Side-chain replacements in an antibody Fv against a putative Se/S carrier protein-like domain

The binder covered a helix, the neighbouring strands and the N-terminus of a putative Se/S carrier protein-like domain-containing protein from a Fermentibacteria bacterium. This surface mixed nonpolar side chains with charged ones, mostly acidic. All structures and effects were computed, not measured by experiment.

Target: MADHLYMIFKSMTHVLSAERTARKSGIFCRMVPIPREISTDCGMCISVKTQDGPAFLDAVKEKGLEPERVEEHEGSGPKSRCYYS

Starting binder: VH: QVQLVQSGAEVKETGESLNISCKVSGNTLKYFYISWVRQMPGNGLEWMGRILLEFGVTNYRPSFQGHVTISADKSTSTAYLQWRSLKASDTAMYYCARPGYYSIGGGRSFLSFDIWGQGTMVTVSS VL: EIVMTQSPLTLPVTPGAPASISCRSSQSLVDSSGDNYLDWYLQKPGQSPQLLIYLASNRASGVPDRFSGSGSGTDFTLKISRVEAEDVGVYYCMQTLSGTDFGQGTRLEIK

Co-folded model of the target and the binder:
């Protein structure tokens, strides 16, 4: 499994806009819960393959979007999750 | 024309600190990785880690975690490799390298190193 | 970490003859999209490494077509159809699927 970047935005509105923008640009990405290693608060972020990170960032920058924080994790994704429970 | 220009050769003693640099010039990309690669005398290439320069996000080979620090200054497009206390075994050539360019419309990129710095020789005497 | 094993470690070749270098990975380098995350690099004497092949089979810009890469999963091969004097150096395979790992290198020498 390829390594992934997690793109953390200011708000859910930004996450939704960024995901839509990336998909329209042909970049595969997934909306996932923010890993607990990154934040104790619940929320969503975008997961993208590490190789596609720069392409994702360029695409969303064209729409005036930039994540406030970026993290990289090895393997199949976050090692822990935030759940609404 | 993109170039990675590394700082000059270093001759140091064990226990000294060191910071070597890799400046990206001629680059039009805002978002890109820089990797550091070690080559000990007479040995092959070893990937040490990488940084997504604009965000400071690092990933280290586990054997280098805690032994070196990779950092960056986005205002100068410069990546750094740092030691707090050098050992004789740190004697090596150190390269920085940048992965290939992504086409925004293509949605693909490679972590393949198509641009390399000239290398920084670090010699650590005991 | 993925262990990358090259063979042979030293490869003496007569000028004009073909050469073949093997690289094996301890884990499959294929992702869900079907891509093989395997590169080949050449380090000529006294020089920085240079990219030859990316994603197992694609030649980098400016690389002569006598260089070709093949393989999938865990077994990969670099071929040089006719070795020239300028091809002397150390060849490395490298995986980028999970972290990054180089093979130990293959020194190509002219006999």
């Amino acid at each position: 499994m390829a390594d992934h970047l997690y793109m953390i935005f200011k708000s859910m509105t930004h996450v939704l806009s960024a995901e839509r923008t990336a998909r329209k640009s042909g970049i595969f990405c997934r909306m996932v819960p923010i890993p607990r290693e990154i934040s104790t608060d619940c929320g969503m972020c975008i997961s993208v393959k590490t190789q596609d990170g720069p392409a994702f960032l360029d695409a969303v920058k064209e729409k005036g979007l930039e994540p406030e924080r970026v993290e990289e994790h090895e393997g199949s994704g976050p090692k822990s999750r935030c759940y609404y429970s | 024309q993109v170039q990675l220009v590394q700082s000059g050769a270093e001759v140091k003693e064990t226990g000294e600190s060191l910071n070597i640099s890799c400046k990206v010039s001629g680059n039009t990309l805002k978002y890109f990785y820089i990797s550091w690669v070690r080559q000990m005398p007479g040995n092959g290439l070893e990937w040490m880690g990488r940084i997504l320069l604009e965000f400071g996000v690092t990933n280290y080979r586990p054997s280098f975690q805690g032994h070196v620090t990779i950092s960056a200054d986005k205002s100068t497009s410069t990546a750094y490799l740092q030691w707090r206390s050098l050992k004789a075994s740190d004697t090596a050539m150190y390269y920085c390298a940048r992965p290939g360019y992504y086409s925004i419309g293509g949605g693909r990129s490679f972590l393949s190193f198509d641009i390399w710095g000239q290398g920084t020789m670090v010699t650590v005497s005991s | 970490e993925i262990v990358m094993t090259q063979s042979p470690l030293t490869l003496p070749v007569t000028p004009g003859a073909p050469a073949s270098i093997s690289c094996r990975s301890s884990q499959s380098l294929v992702d869900s999209s079907g891509d093989n995350y395997l590169d080949w690099y050449l380090q000529k004497p006294g020089q920085s490494p240079q990219l030859l092949i990316y994603l197992a089979s694609n030649r980098a810009s400016g690389v002569p077509d006598r260089f070709s890469g093949s393989g999938s999963g865990t077994d990969f091969t670099l071929k040089i159809s006719r070795v020239e004097a300028e091809d002397v150096g150390v060849y490395y395979c490298m995986q980028t699927l999970s972290g990054t790992d180089f093979g130990q290198g293959t020194r190509l020498e002219i006999k």

HC and LC mark the binder's heavy and light chains, and residues without a prefix belong to the target. Numbering is sequential along each chain and follows no antibody scheme. Each design was compared with the parent, the best design up to that point, and only improvements were carried forward.

1. HC arginine 108, in CDR-H3, was changed to phenylalanine. The arginine had only grazed Asp52. The change was predicted to hurt binding severely, and no reliable complex emerged. So faint a contact did not explain the loss, although a rigid, nonpolar ring may have been hard to accommodate there.

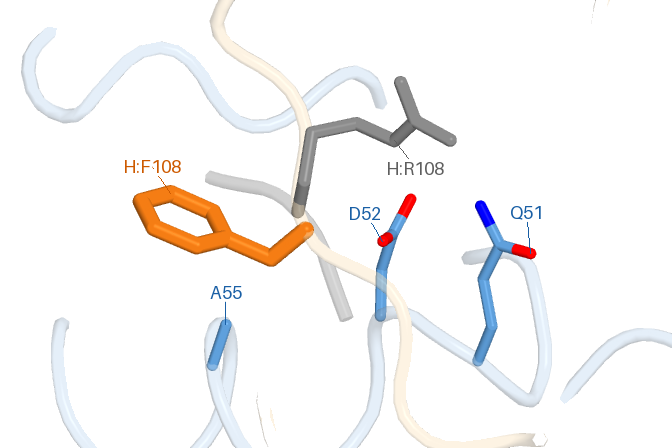
HC arginine 108 to phenylalanine, overlaid on the parent's pose near Gln51, Asp52 and Ala55, with the old side chain gray, the new one orange and target residues blue. In every panel, a dashed line is a polar contact in that particular model; some don't hold up in repeat predictions, and the text doesn't count them.

2. HC tyrosine 31 to glutamate was combined with HC asparagine 59 to isoleucine. The tyrosine, in CDR-H1, had lain against Pro54, Leu57, Asp58 and Lys61 and hydrogen-bonded to Glu66, while the asparagine, in CDR-H2, touched Glu72. With these replacements, engagement would likely be impaired. HC Glu31 kept only Pro54 and Leu57, and HC Ile59 still touched Glu72. HC Lys30 lost its salt bridge to Glu66 as HC Glu54 gained one to Lys61. The loss of the ring's broad coverage was a plausible cause, though it was not isolated.

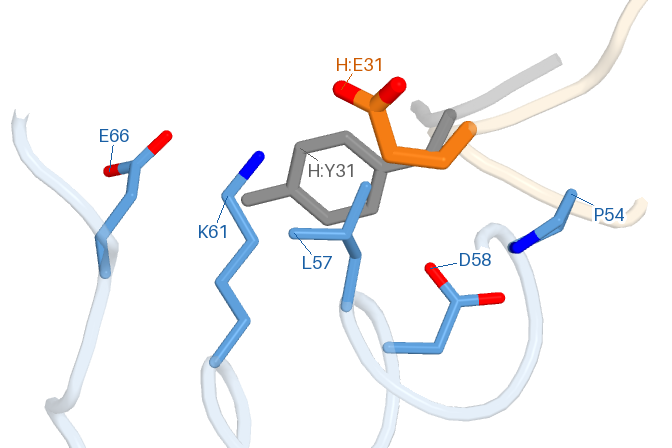
HC tyrosine 31 to glutamate, with Pro54, Leu57, Asp58, Lys61 and Glu66.

3. HC leucine 52, in CDR-H2, was changed to arginine. The leucine had brushed Leu5, Leu57 and Val70. Our model estimated that the replacement greatly diminished binding, and it gave no dependable pose. All three neighbours were hydrophobic, so a long, charged side chain probably lacked both room and a polar partner.

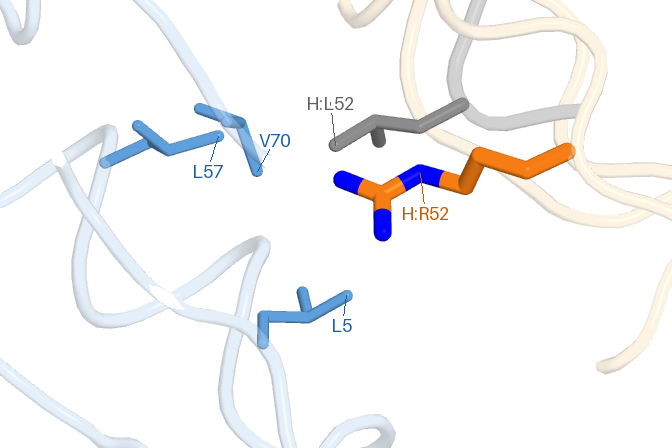
HC leucine 52 to arginine, with Leu5, Leu57 and Val70.

4. HC tyrosine 33 and HC phenylalanine 55 were both changed to arginine. The tyrosine, in CDR-H1, had hydrogen-bonded to the Thr50 backbone and rested on Thr50 and Pro54. The phenylalanine, in CDR-H2, had covered Leu57, Pro67 and Val70. The pair was predicted to hurt binding badly, leaving the pose uncertain. Despite the target's acidity, these rings met largely nonpolar groups, which presumably suited arginine poorly.

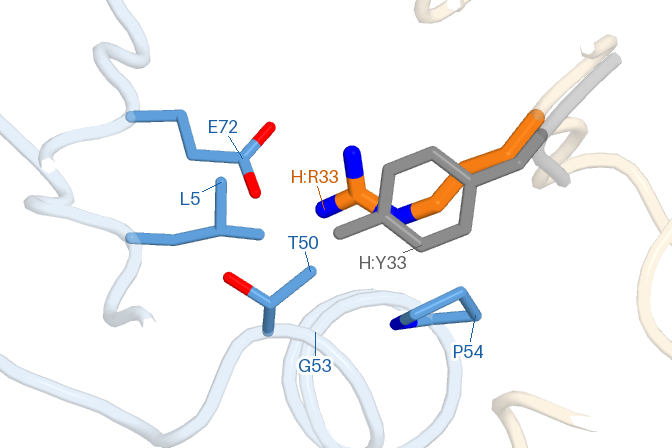
HC tyrosine 33 to arginine, overlaid on the parent's pose near Thr50, Gly53 and Pro54.

5. HC phenylalanine 55 to tyrosine was combined with LC aspartate 35 to asparagine. The phenylalanine had covered Leu57, Pro67 and Val70, and the aspartate had no steady target contact. With these replacements, engagement would likely be enhanced, and this design became the parent. HC Tyr55 kept the ring's contacts, added Arg69 and hydrogen-bonded to the Pro67 backbone. HC Phe110 also gained contact with Ala55, while LC Asn35 made no lasting contact. The new hydroxyl offered a plausible explanation, but the two replacements were not tested separately.

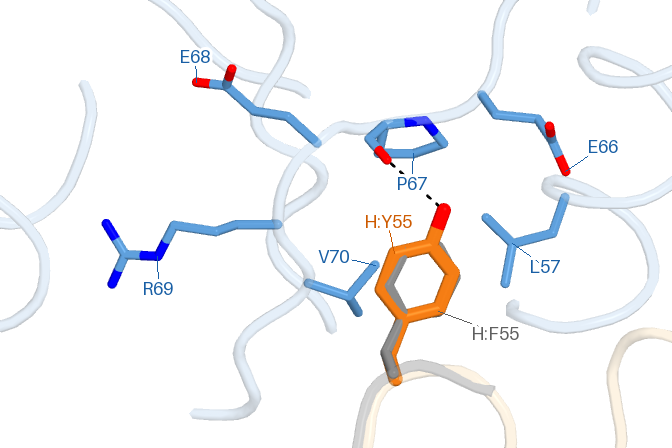
HC phenylalanine 55 to tyrosine, with Leu57, Pro67, Arg69 and Val70.

6. HC asparagine 59, which touched Glu72, was changed to serine. Our model estimated that this left binding about the same, so the parent was kept. The serine hydrogen-bonded to Glu72, suggesting that either small polar side chain could serve beside this carboxylate.

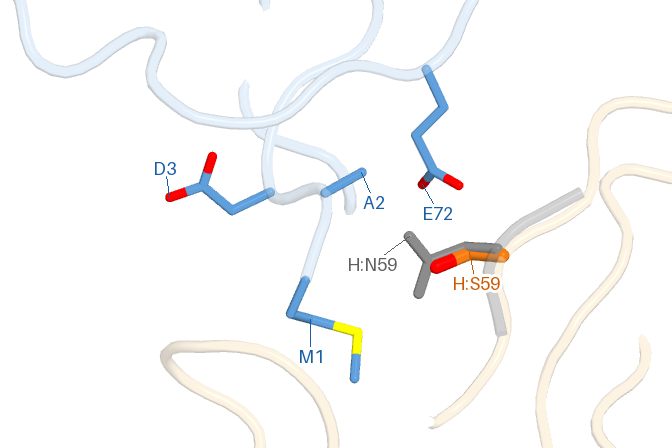
HC asparagine 59 to serine, with Asp3 and Glu72.

7. HC tyrosine 55 to leucine was combined with HC phenylalanine 110 to asparagine. The tyrosine had spanned Leu57, Pro67, Arg69 and Val70, and the phenylalanine, in CDR-H3, had touched Pro54 and Ala55. The pair was predicted to hurt binding. HC Leu55 reached only Val70 and lost the backbone hydrogen bond, while HC Asn110 merely grazed Gln51. HC Lys30 gained contact with Lys61. Both replacements gave up aromatic surface, and either could have contributed.

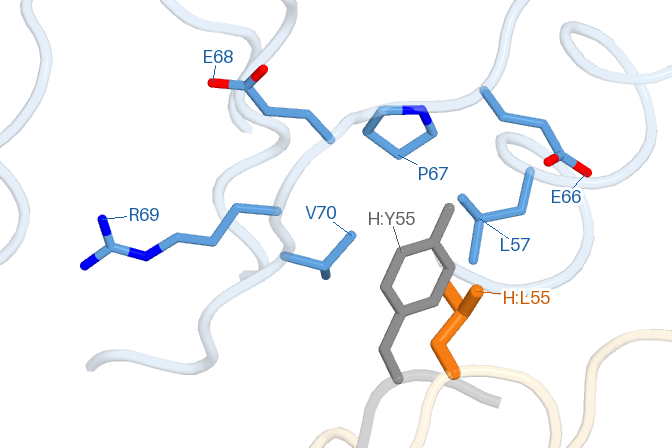
HC tyrosine 55 to leucine, with Leu57, Pro67, Arg69 and Val70.

8. HC tyrosine 55 to asparagine was combined with LC serine 98 to glutamine. The tyrosine had covered the patch around Pro67 and bonded to its backbone, whereas the serine, in CDR-L3, had no steady contact. With these replacements, engagement would likely be severely impaired. No reliable pose was found. Asparagine was probably too short and polar to stand in for the ring, though the LC replacement could not be excluded as a cause.

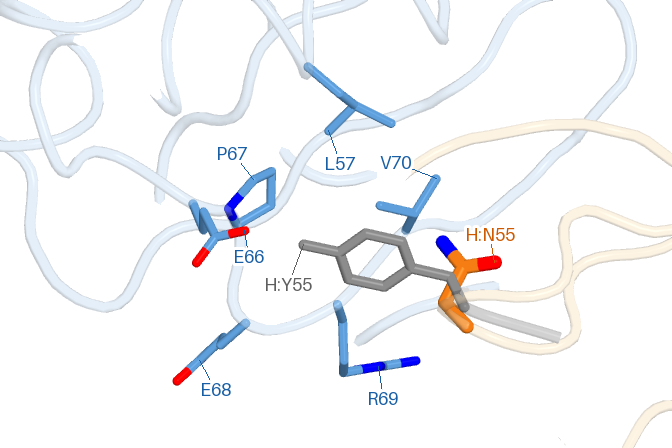
HC tyrosine 55 to asparagine, overlaid on the parent's pose near Leu57, Pro67, Arg69 and Val70.

9. HC valine 57, in CDR-H2, was changed to alanine. The valine had sat against Val70 and Glu72. Our model estimated that the replacement boosted binding, and this design became the parent. The alanine touched Val70 and Glu71. HC Asn59 gained a hydrogen bond to Glu72, LC Asp31 a salt bridge to Lys49 and HC Lys30 a contact with Lys61, while HC Phe110 left Ala55. The smaller side chain may have let the loop settle more favorably against the strand.

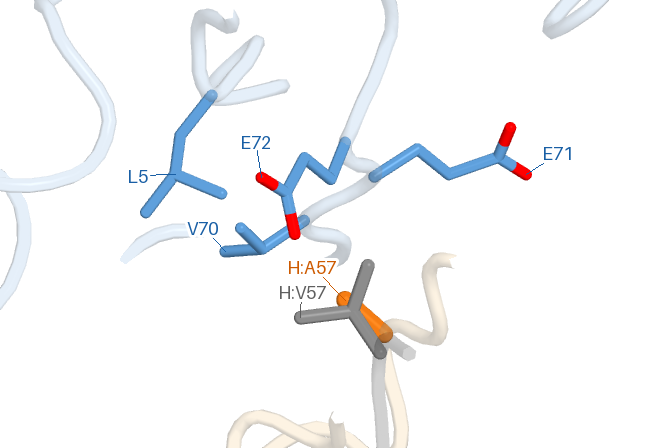
HC valine 57 to alanine, with Val70, Glu71 and Glu72.

10. HC tyrosine 31 to methionine was combined with HC tyrosine 101 to phenylalanine. The first had lain along the helix from Pro54 to Lys61 and bonded to Glu66, and the second, in CDR-H3, had touched Pro54. The pair was predicted to hurt binding greatly, with no dependable complex. Methionine offered neither a flat ring nor a hydroxyl for Glu66, which may have mattered, but HC position 101 also lost its hydroxyl.

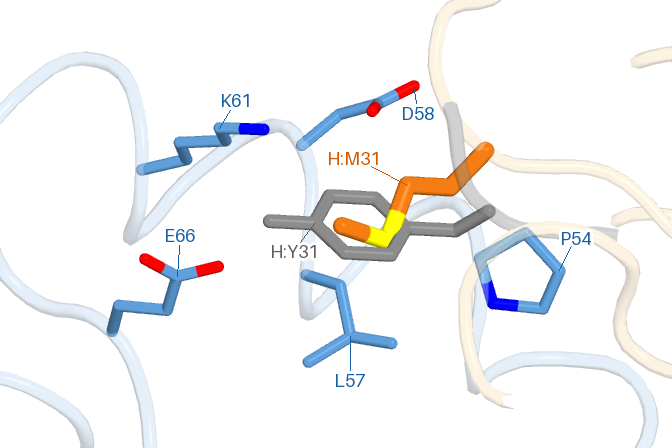
HC tyrosine 31 to methionine, with Pro54, Leu57, Asp58, Lys61 and Glu66.

11. HC tyrosine 55 to phenylalanine was combined with LC aspartate 31 to threonine. The tyrosine had hydrogen-bonded to the Pro67 backbone, and the aspartate, in CDR-L1, had formed a salt bridge with Lys49. With these replacements, engagement would likely be sharply impaired. The pose was left unresolved. The starting binder had tolerated HC Phe55, so the result may have reflected the loss of both polar anchors or the altered parent.

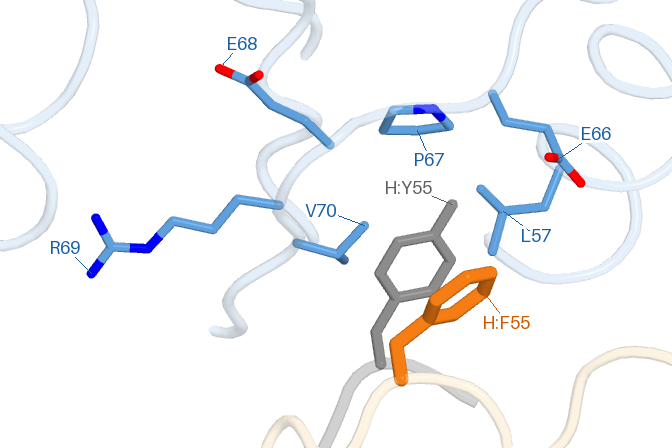
HC tyrosine 55 to phenylalanine, overlaid on the parent's pose near Leu57, Pro67, Arg69 and Val70.

12. HC arginine 108 to glycine was combined with HC phenylalanine 110 to alanine. In this parent the arginine had just brushed Asp52 and Ala55, and the phenylalanine Gln51. Our model estimated that binding was essentially unchanged, and the parent was kept. Neither new residue held a target contact. Both large side chains thus appeared dispensable, which suggested that design 1 had suffered from the added ring more than from the missing arginine.

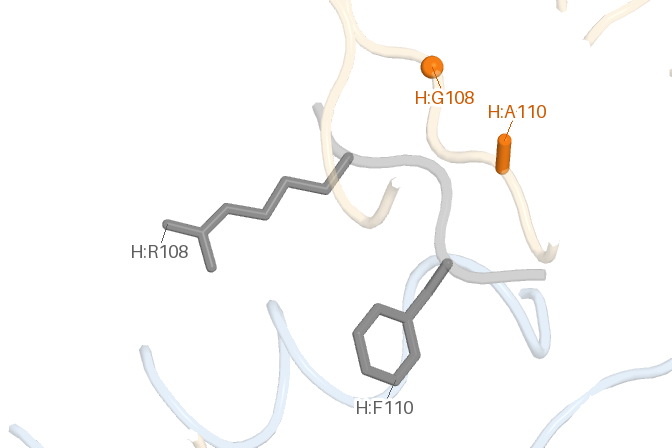
HC arginine 108 to glycine and HC phenylalanine 110 to alanine, with the parent overlaid on the new pose and no target residue close enough to be drawn.

13. LC serine 98, which in this parent hydrogen-bonded to the Met1 backbone, was changed to phenylalanine. The change was predicted to be roughly neutral for binding and was not retained. The ring lay against Met1 and Ala2, but the salt bridge from LC Asp31 to Lys49 and the backbone hydrogen bond from LC Gly99 to Asp3 disappeared. New nonpolar contact may have offset the polar losses.

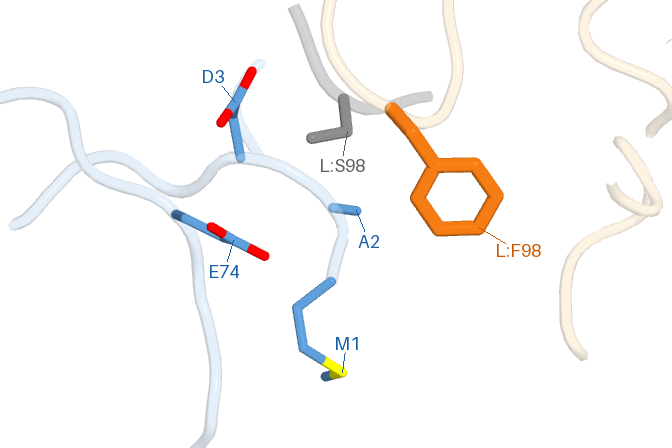
LC serine 98 to phenylalanine, with Met1, Ala2 and Asp3.

14. HC tyrosine 55 to phenylalanine was combined with HC phenylalanine 110 to aspartate. The tyrosine had bonded to the Pro67 backbone, and the phenylalanine had only skimmed Gln51. With these replacements, engagement would likely be greatly impaired. No trustworthy pose resulted. As in design 11, the hydroxyl was missing, but a new negative charge facing an acidic target could also have been responsible.

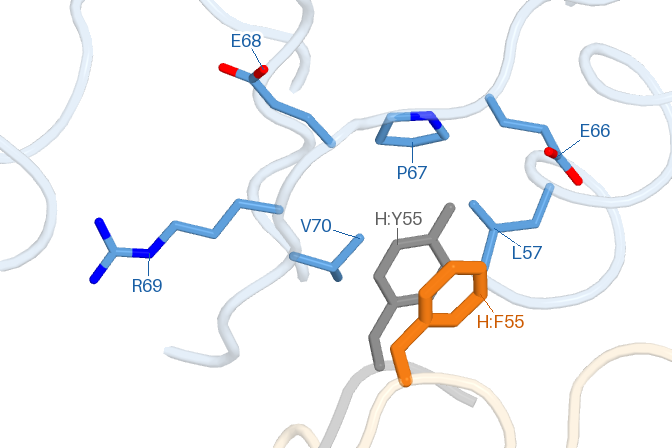
HC tyrosine 55 to phenylalanine, overlaid on the parent's pose near Leu57, Glu66, Pro67 and Val70.

15. LC glycine 99, in CDR-L3, was changed to valine. Its backbone had hydrogen-bonded to Asp3. Our model estimated that the replacement diminished binding. The valine touched Met1 instead. HC Arg50 and HC Asn59 also lost their bonds to Asp3, bonding to Thr50 and the Ala2 backbone respectively, and LC Asp31 lost its salt bridge to Lys49. The branched side chain probably displaced the target's N-terminus and disrupted the network around Asp3.

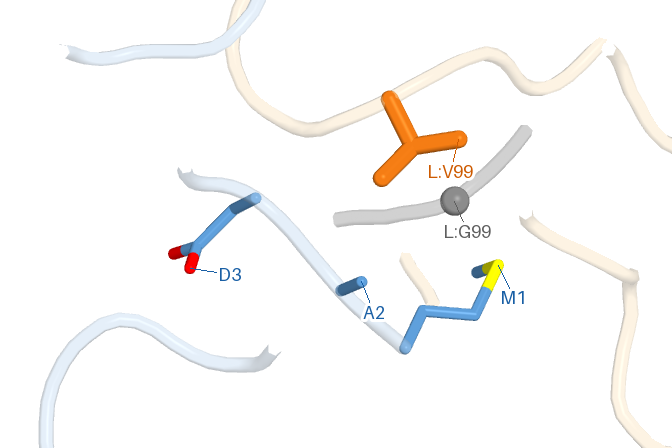
LC glycine 99 to valine, with Met1, Ala2 and Asp3.

16. LC serine 98, the hydrogen-bond partner of the Met1 backbone, was changed to tyrosine. The change was predicted to be about neutral for binding, so the parent stood. Like phenylalanine, tyrosine rested on Met1 and Ala2, while LC Tyr37 lost its packing against Gln51. This position seemed to have room for a ring without benefiting from one.

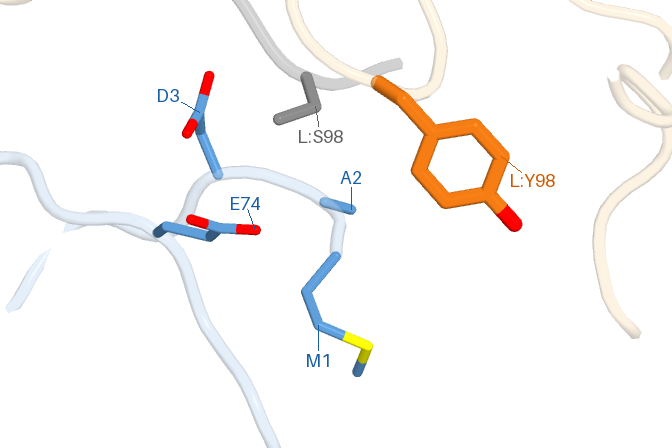
LC serine 98 to tyrosine, with Met1, Ala2 and Asp3.

17. HC tyrosine 31 to arginine was combined with HC leucine 111 to serine. The tyrosine had covered the helix and bonded to Glu66, and the leucine, in CDR-H3, had pressed against Thr50 and Gln51. With these replacements, engagement would likely be severely impaired. No reliable complex formed in the prediction. Arginine might have paired with Asp58 or Glu66, but any such benefit apparently failed to make up for removing two well-packed side chains.

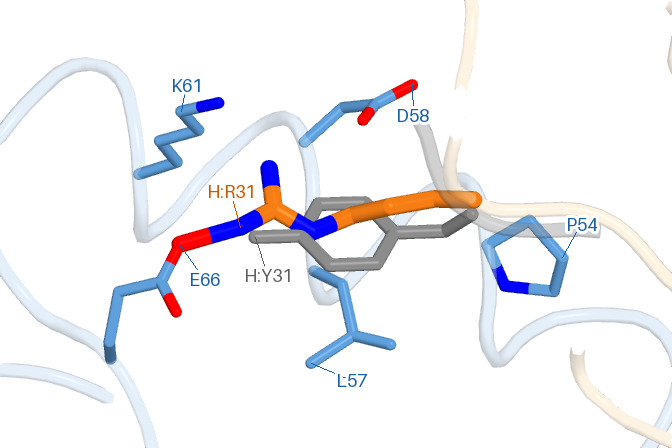
HC tyrosine 31 to arginine, with Pro54, Leu57, Asp58, Lys61 and Glu66.

18. HC tyrosine 33 was changed to lysine. It had rested on Thr50 and Pro54 and hydrogen-bonded to the Thr50 backbone. Our model estimated that the replacement greatly diminished binding, and the pose was uncertain. This single replacement agreed with design 4 and suggested that a flexible cation could not substitute for the ring and its hydroxyl.

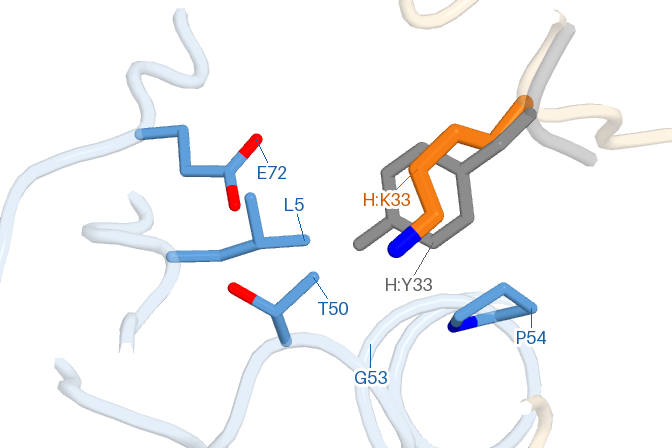
HC tyrosine 33 to lysine, overlaid on the parent's pose near Thr50, Gly53 and Pro54.

Design 9 was the best overall. It carried HC phenylalanine 55 to tyrosine, HC valine 57 to alanine and LC aspartate 35 to asparagine. It was predicted to bind far better than the starting binder, with a confidently modelled interface.

Final binder: VH: QVQLVQSGAEVKETGESLNISCKVSGNTLKYFYISWVRQMPGNGLEWMGRILLEYGATNYRPSFQGHVTISADKSTSTAYLQWRSLKASDTAMYYCARPGYYSIGGGRSFLSFDIWGQGTMVTVSS VL: EIVMTQSPLTLPVTPGAPASISCRSSQSLVDSSGNNYLDWYLQKPGQSPQLLIYLASNRASGVPDRFSGSGSGTDFTLKISRVEAEDVGVYYCMQTLSGTDFGQGTRLEIK

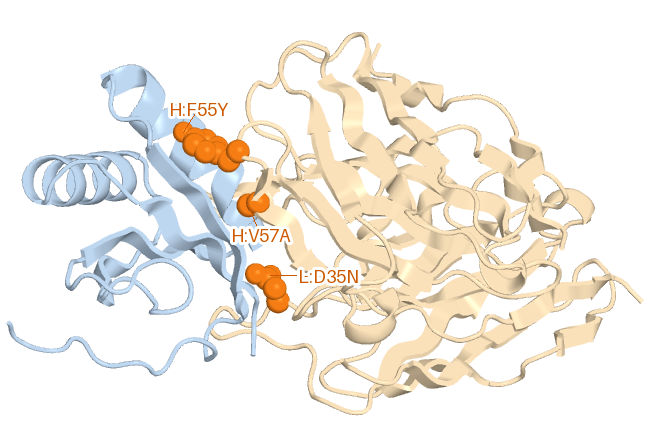
The whole final complex, with the target pale blue, the binder pale orange and the side chains that differ from the start as orange spheres.

The predictions favored three tyrosines that each combined packing with a hydrogen bond: HC Tyr31 along the helix and reaching Glu66, HC Tyr33 at Thr50 and Pro54, and HC Tyr55 over Leu57, Pro67, Arg69 and Val70. Every design that removed one fared worse, although only HC Tyr33 was replaced alone. Nearby, they favored leucine over arginine at HC 52, a small alanine at HC 57 and asparagine or serine at HC 59. Glycine at LC 99 preserved the network around Asp3, and the best design also held salt bridges from HC Arg50 to Asp3 and Glu72, HC Lys30 to Glu66 and LC Asp31 to Lys49. LC 98 tolerated rings, and HC 108 and HC 110 tolerated trimming, without predicted gain. The changes to avoid were charged side chains on the nonpolar patches, despite the target's many acids, a ring at HC 108 and added bulk at LC 99.